The target is peptide deformylase.

Target sequence: MAIRTILTAPDPRLKKKSRPVGSVDAEVRRLMDDMLETMYEAPGIGLAAPQLGELKRVIVLDIDREDVKTGPLFMANPEIVEASDEDATYEEGCLSVPEHYSDVVRPAKVTVRYLDRDGETKELVCEGLLATCVQHEIDHLDGILFIDHISSLKRNMILRKLLKARKEAERDEAEGKPAKPKTKPKETAAV

Starting binder: MTAEGYYAAMRALRRIRELRLSPEEMAMIAVRLAAEGEEVDVRALRRAFGGYLPDEDLSVYSDEDLLRQSNIIAEYLKQAATGRFRI

The predicted pose of the binder on its target:
Amino acid sequence: MAIRTILTAPDPRLKKKSRPVGSVDAEVRRLMDDMLETMYEAPGIGLAAPQLGELKRVIVLDIDREDVKTGPLFMANPEIVEASDEDATYEEGCLSVPEHYSDVVRPAKVTVRYLDRDGETKELVCEGLLATCVQHEIDHLDGILFIDHISSLKRNMILRKLLKARKEAERDEAEGKPAKPKTKPKETAAV
Amino acid sequence: MTAEGYYAAMRALRRIRELRLSPEEMAMIAVRLAAEGEEVDVRALRRAFGGYLPDEDLSVYSDEDLLRQSNIIAEYLKQAATGRFRI
């Protein structure tokens, strides 16, 4: 398993459509495992392969809650085969759109058909956060970001902020400025 | 600390070989990791991780690795506390 670089908007690969896999072979399983480890390291609760520059229809999720203990979900060639008429609104964020959140309206319930990590066909009825997460990740496979669901004014403002932050980070790196630490280690005096 | 905080932090720690943390252990780590304006005490971190990983030899992990994991846990707890998950 390896940690991979997560692409951020406006990288053009995030807007490309991913291709189905022919089978869940050893290469696809290694990608799934790398994706899961990369997701945990980031951290997040979902990831799609195009966010790593892999244009394959593969997603991973881990939305375990107090009353939901499925463990990680691995999905190849996921397809929504049923969606409710009822909608839900969730404030979404994305590893590829850092520091930004917005309300997105989606079907409240969906049924997803997919190949699991063993290559077996599964169907899963998704509700609540799981329904939001799986639809968000499937959108990535079609080159759709969550900001494509909000007003063009808000989307363009977010994209401008992301571009500005990238330029500032590139300038700071060129000048040799280190990343600011969140914490630093220290030894206790009680030793 | 909320139930969502516990599950967010458990996701972050799955890289440490599927260890499951008690609510008390999670709360202790969360308090230390969320303390603003205070330096993270590496010895306290090693004791906290040792309580979660009694069968693991934590001496093989550098202080930098443990601090990195603690920062990941803190970020999951922030996501859970705000309801703003990165999905």

All structures and binding effects here are computed rather than measured, and may be mistaken.

The first step gives the binder lysine in place of Arg14 and methionine in place of Arg68, and is predicted to impair binding. Arg14, in helix 1, forms a salt bridge with target Asp62, and Arg68, in helix 4, with target Glu41. Lysine has less reach and methionine no charge, which may explain why the variant cannot be placed reliably. The starting design remains the template.

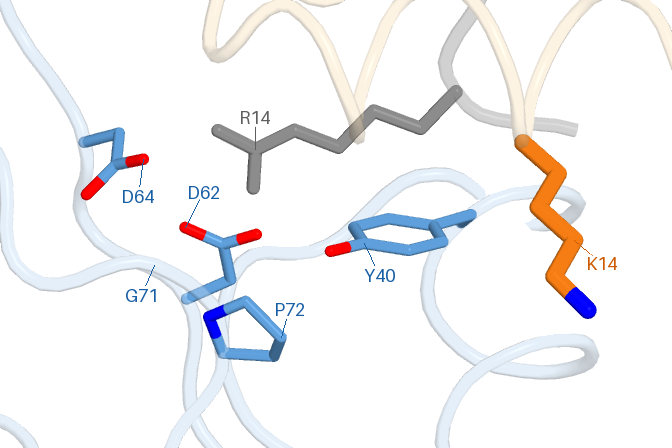
Lysine (orange) in place of binder Arg14 (gray), with target residues including Tyr40, Asp62 and Asp64 in blue. Throughout, dashed lines are the polar contacts of just the one model drawn; some don't hold up in repeat predictions, and the text doesn't count them.

Threonine in place of Ala3, with arginine in place of Ile87, is disfavored by the calculation. Ala3, in helix 1, touches target Glu66, while Ile87 ends the binder's tail among target Ile45, Glu92, Cys133 and His136. No dependable pose emerges, perhaps because that partly nonpolar pocket suits a charged side chain poorly.

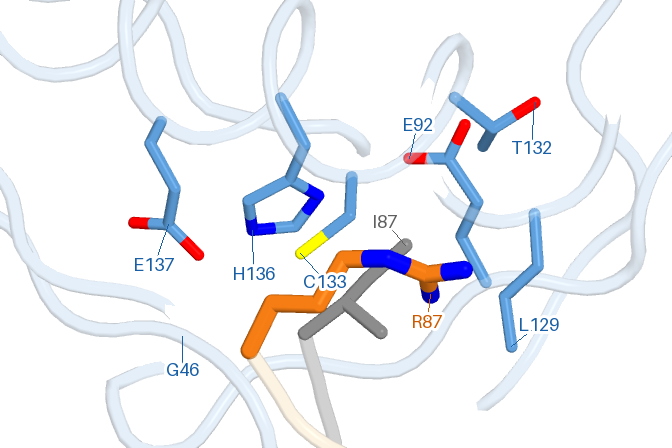
Arginine in place of Ile87, with target Glu92, Cys133 and His136.

Glutamate in place of Ala80 and phenylalanine in place of Ile87 are predicted to improve binding. Position 80, in helix 4, gains a salt bridge to target Arg65. Phe87 keeps isoleucine's contacts, including a backbone hydrogen bond with target Gly93, and also reaches target Leu129 and Thr132, suggesting a better-filled pocket. The binder shifts, and helix 1 gives up some packing. Either substitution could supply the gain, and both enter the template.

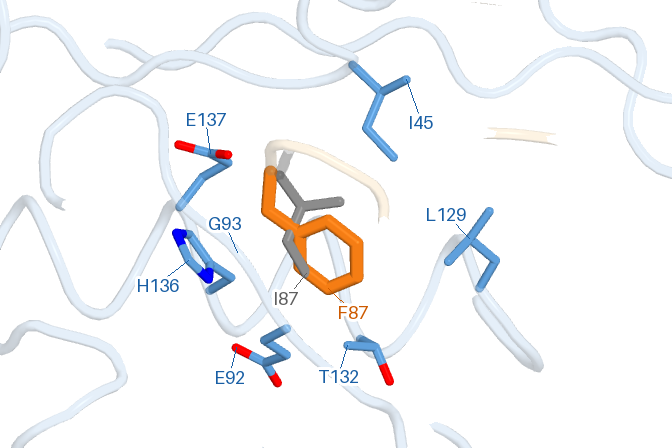
Phenylalanine in place of Ile87, with target Ile45, Leu129, Thr132 and His136.

The calculation disfavors the next step, arginine in place of both Ala3 and Ile29. Neither original residue holds the target steadily in this template. In a shifted pose, Arg3 touches target Met1, while Arg29, in helix 2, finds no partner. These contacts do not explain the loss, and the template stays.

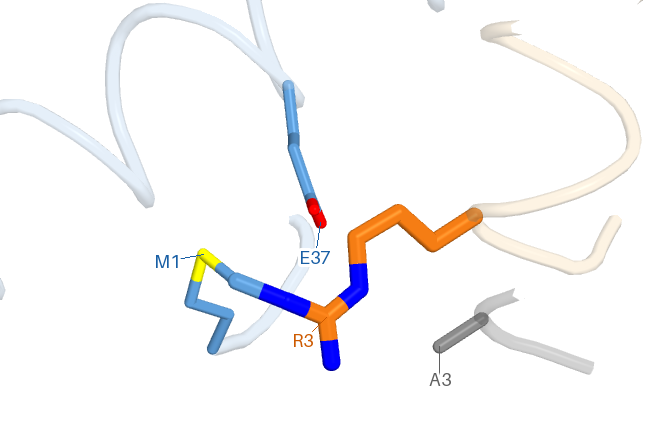
Arginine in place of Ala3, with target Met1 and Glu37 and the old binder overlaid on the new pose.

Phenylalanine in place of Arg14, with methionine in place of Glu64, is predicted to impair binding greatly. Neither Arg14 nor helix 4's Glu64 has a lasting target contact in the template, so lost contacts cannot account for the variant's uncertain placement. Both substitutions are dropped.

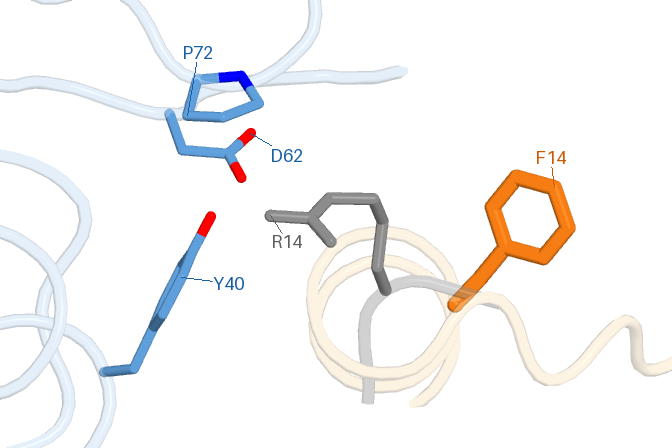
Phenylalanine in place of Arg14, overlaid on the earlier pose, with target Tyr40, Asp62 and Pro72.

Tryptophan in place of Met10 and threonine in place of Ile72 are strongly disfavored. Met10, in helix 1, rests against target Tyr40, and Ile72, in helix 4, against target Glu41 and Pro43. The variant has no convincing pose. Tryptophan may crowd this patch, or the smaller, polar threonine may support it less well.

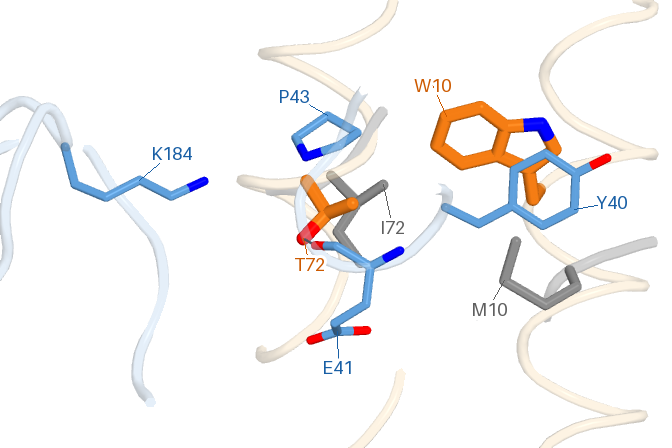
Threonine in place of Ile72 and tryptophan in place of Met10, with target Tyr40, Glu41 and Pro43.

Arginine in place of Ala3, now with alanine in place of Val60, is predicted to improve binding greatly. Where Ala3 has no steady partner, Arg3 forms salt bridges with Asp33 and Glu37 on an acidic target helix. Loop position 60 stays off the interface. As the binder moves, its Tyr6 meets target Glu41, its Tyr7 meets target Tyr40 and its Arg14 pairs with target Asp64, while its Ile72 loosens. The new charge pairs plausibly help, although the earlier Arg3 result suggests that the accompanying substitution matters. This variant becomes the template.

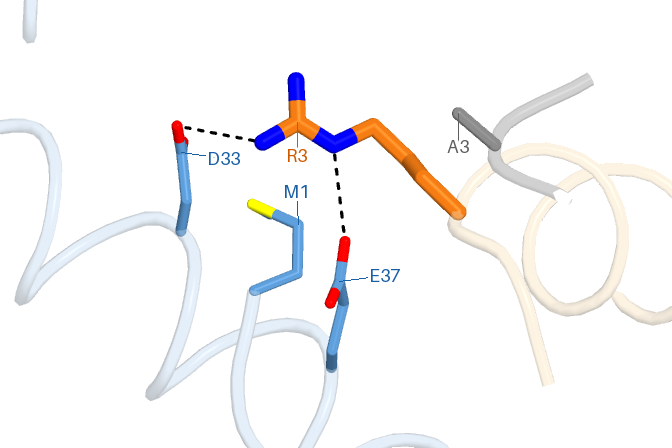
Arginine in place of Ala3, with target Met1, Asp33 and Glu37 and the old binder overlaid on the new pose.

The calculation favors glycine in place of Ser22 together with proline in place of Met26, and both are kept. Neither position, in a loop and helix 2 respectively, engages the target before or after. Elsewhere, binder Arg17 gains contact with target Arg65 and binder Glu18 pairs with target Lys69, while binder Tyr7 leaves target Tyr40. Altered backbone preferences may reposition the end of helix 1.

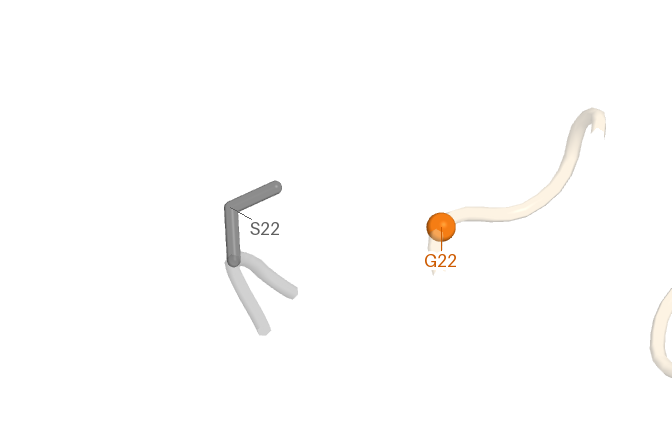
Glycine in place of Ser22, with the old binder overlaid on the new pose and no target residue nearby.

Lysine in place of both Tyr6 and Phe87 is predicted to impair binding severely. Tyr6 lies against target Ile3, Glu37 and Tyr40 and hydrogen-bonds to Glu41; Lys6 trades most of this for a salt bridge to target Glu37. Lys87 stays in the pocket but loses target Glu92, Leu129 and Thr132, and the shifted binder loses its bridge to target Asp33. Flexible, charged chains probably replace the rings' broad packing poorly. The template stands.

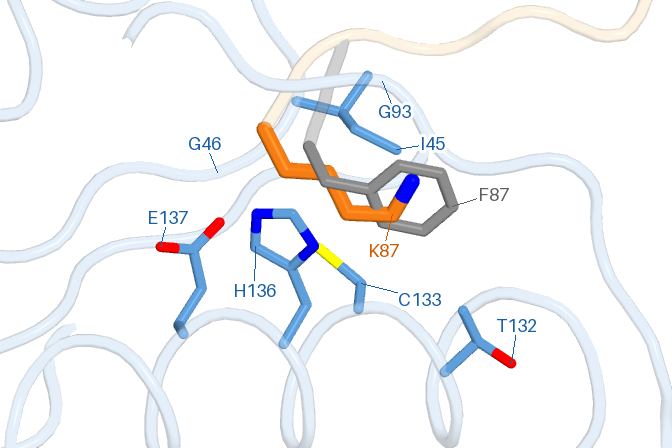
Lysine in place of Phe87, with target Ile45, Gly93, Cys133 and His136.

Phenylalanine in place of both Ile72 and Arg84 is strongly disfavored. Ile72 now only grazes the target, whereas Arg84, in the tail, lies against target Tyr101 and pairs with Glu91. The variant cannot be placed with confidence, possibly because that salt bridge is gone or because a ring is too bulky at position 72.

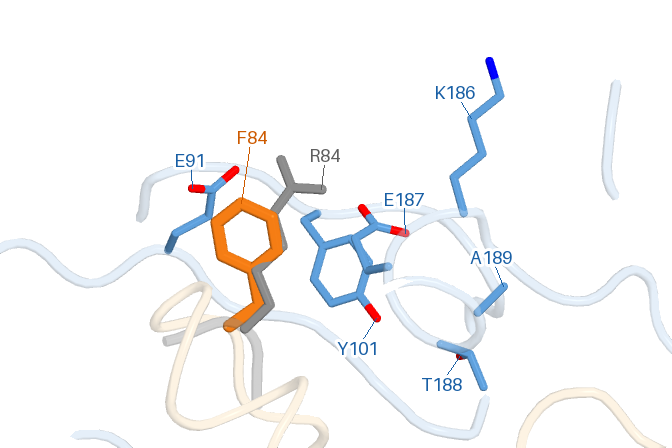
Phenylalanine in place of Arg84, with target Glu91 and Tyr101.

With histidine in place of Tyr7 and glutamine in place of Tyr76, predicted binding is greatly impaired. Tyr7 touches target Leu36. Tyr76, in helix 4, covers target Tyr40, Pro43 and Gly44 and hydrogen-bonds to the Gly44 backbone. No reliable pose remains, and the smaller, polar replacements may cover these surfaces inadequately.

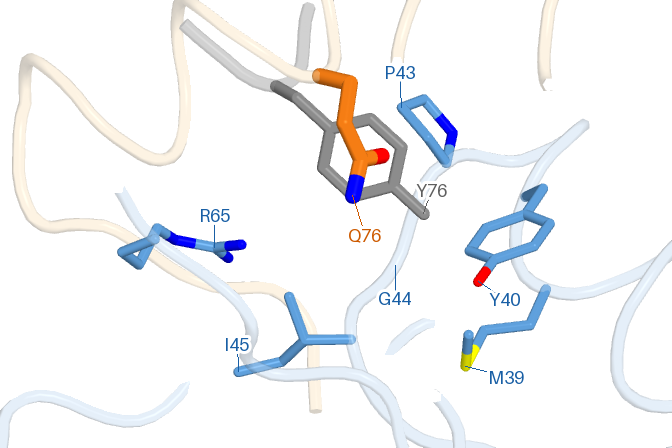
Glutamine in place of Tyr76, with target Tyr40, Pro43 and Gly44.

Leucine in place of both Ala27 and Ser70 is favored, giving a new template. These positions, in helices 2 and 4, make no steady target contact in either design, but binder Tyr7 regains target Tyr40 and binder Arg20 reaches target Glu66. The effect may be indirect, through better packing within the binder.

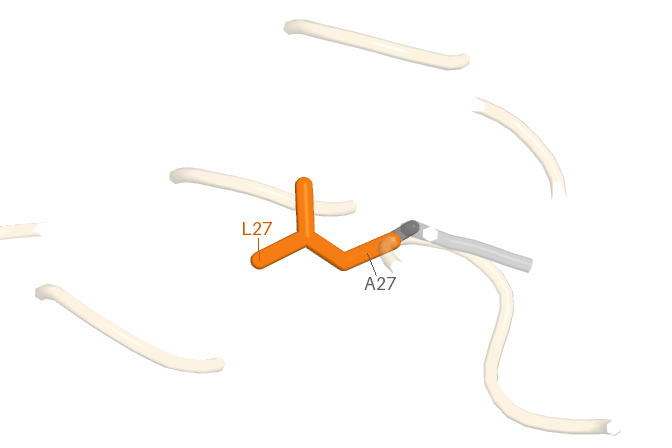
Leucine in place of Ala27, with no target residue close enough to show.

Tyrosine in place of Arg3 and phenylalanine in place of Tyr76 are predicted to impair binding. Tyr3 still touches target Asp33 and Glu37, but offers a hydrogen bond to Asp33 instead of salt bridges. Phe76 keeps the ring contacts and adds target Ile45, yet lacks the hydroxyl that bonds to target Gly44. Either polar loss could be responsible, and neither substitution is kept.

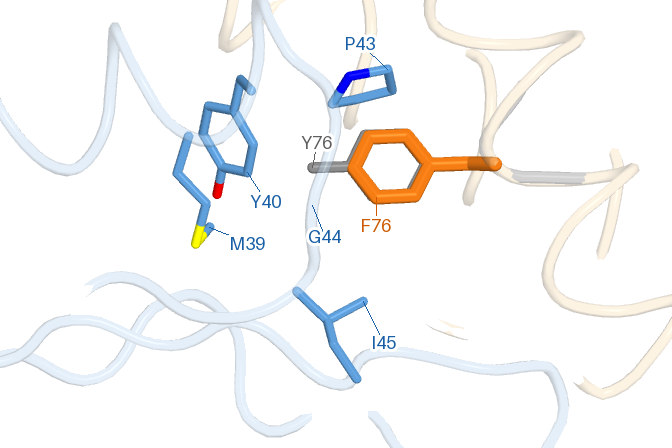
Phenylalanine in place of Tyr76, with target Tyr40, Pro43, Gly44 and Ile45.

The calculation strongly disfavors glutamate in place of Gln79 combined with alanine in place of Glu80. Gln79, in helix 4, donates a hydrogen bond to the backbone of target Pro43. Glutamate cannot, and only brushes target Arg65, while Ala80 gives up contact with that arginine. The pose shifts and binder Arg3 leaves target Asp33, so the local losses may unsettle the wider interface. The template is retained.

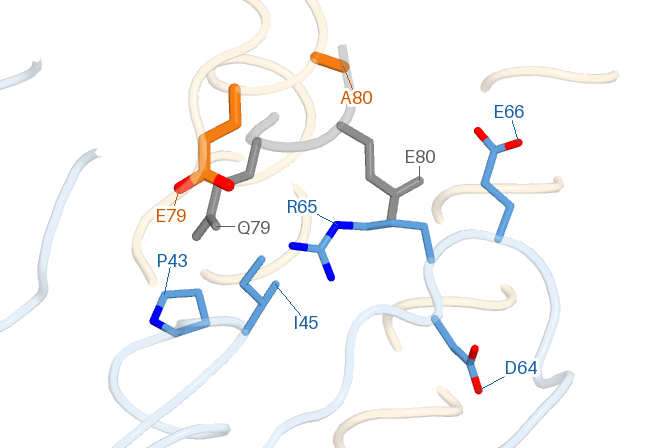
Glutamate in place of Gln79 and alanine in place of Glu80, with target Pro43 and Arg65.

Glutamate in place of Thr2, with glutamine in place of Ala74, is disfavored. Thr2, just before helix 1, skims target Met1, while Glu2 has no steady contact, nor does either residue at position 74 in helix 4. Binder Tyr6 loses target Glu41 and binder Tyr7 loses target Leu36. Added negative charge near the acidic target helix might disturb helix 1, but the cause is unclear.

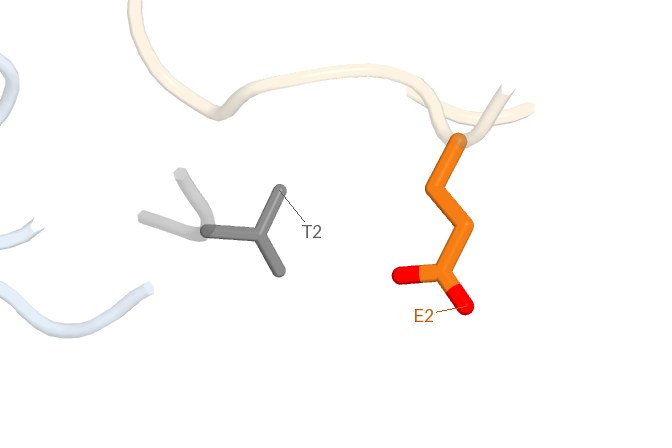
Glutamate in place of Thr2, with the old binder overlaid on the new pose and no target residue nearby.

The best design is the template carrying Arg3, Gly22, Pro26, Leu27, Ala60, Leu70, Glu80 and Phe87. It is predicted to bind far better than the start, with a confidently modelled interface.

Final binder: MTREGYYAAMRALRRIRELRLGPEEPLMIAVRLAAEGEEVDVRALRRAFGGYLPDEDLSAYSDEDLLRQLNIIAEYLKQEATGRFRF

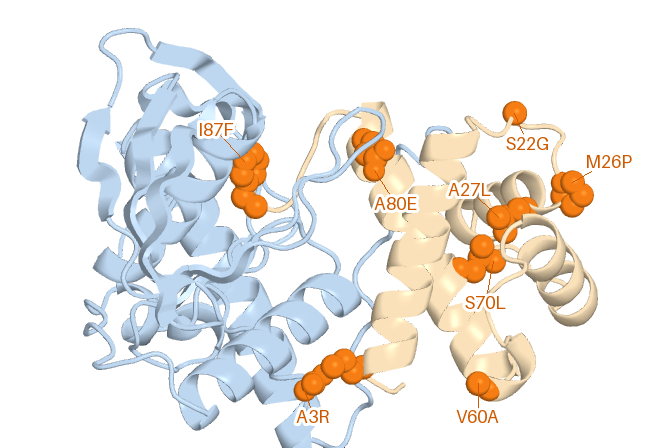
The final complex, with the target pale blue, the binder pale orange and the substituted side chains as orange spheres.

The predictions favor a binder that engages this target through its tail and helices 1 and 4, though paired substitutions leave each residue's share uncertain. In the tail, they favor an aromatic Phe87 in the pocket around target Leu129 and His136, and a positive Arg84 beside target Glu91, with residues 85 to 87 bonding backbone to backbone with target Ile45 and Gly93. In helix 4, they favor the hydrogen-bond donors Tyr76 and Gln79 against the target's Pro43–Gly44 backbone, with Glu80 near target Arg65. In helix 1, they favor a positive Arg3 facing target Asp33 and Glu37, Arg14 facing target Asp64, and the packing of Tyr6, Tyr7 and Met10 around target Tyr40. Substitutions away from the interface can also be favored. The calculation disfavors variants that put positive charge at position 87, replace interface tyrosines with smaller polar or flexible charged residues, or remove these salt bridges and hydrogen-bond donors.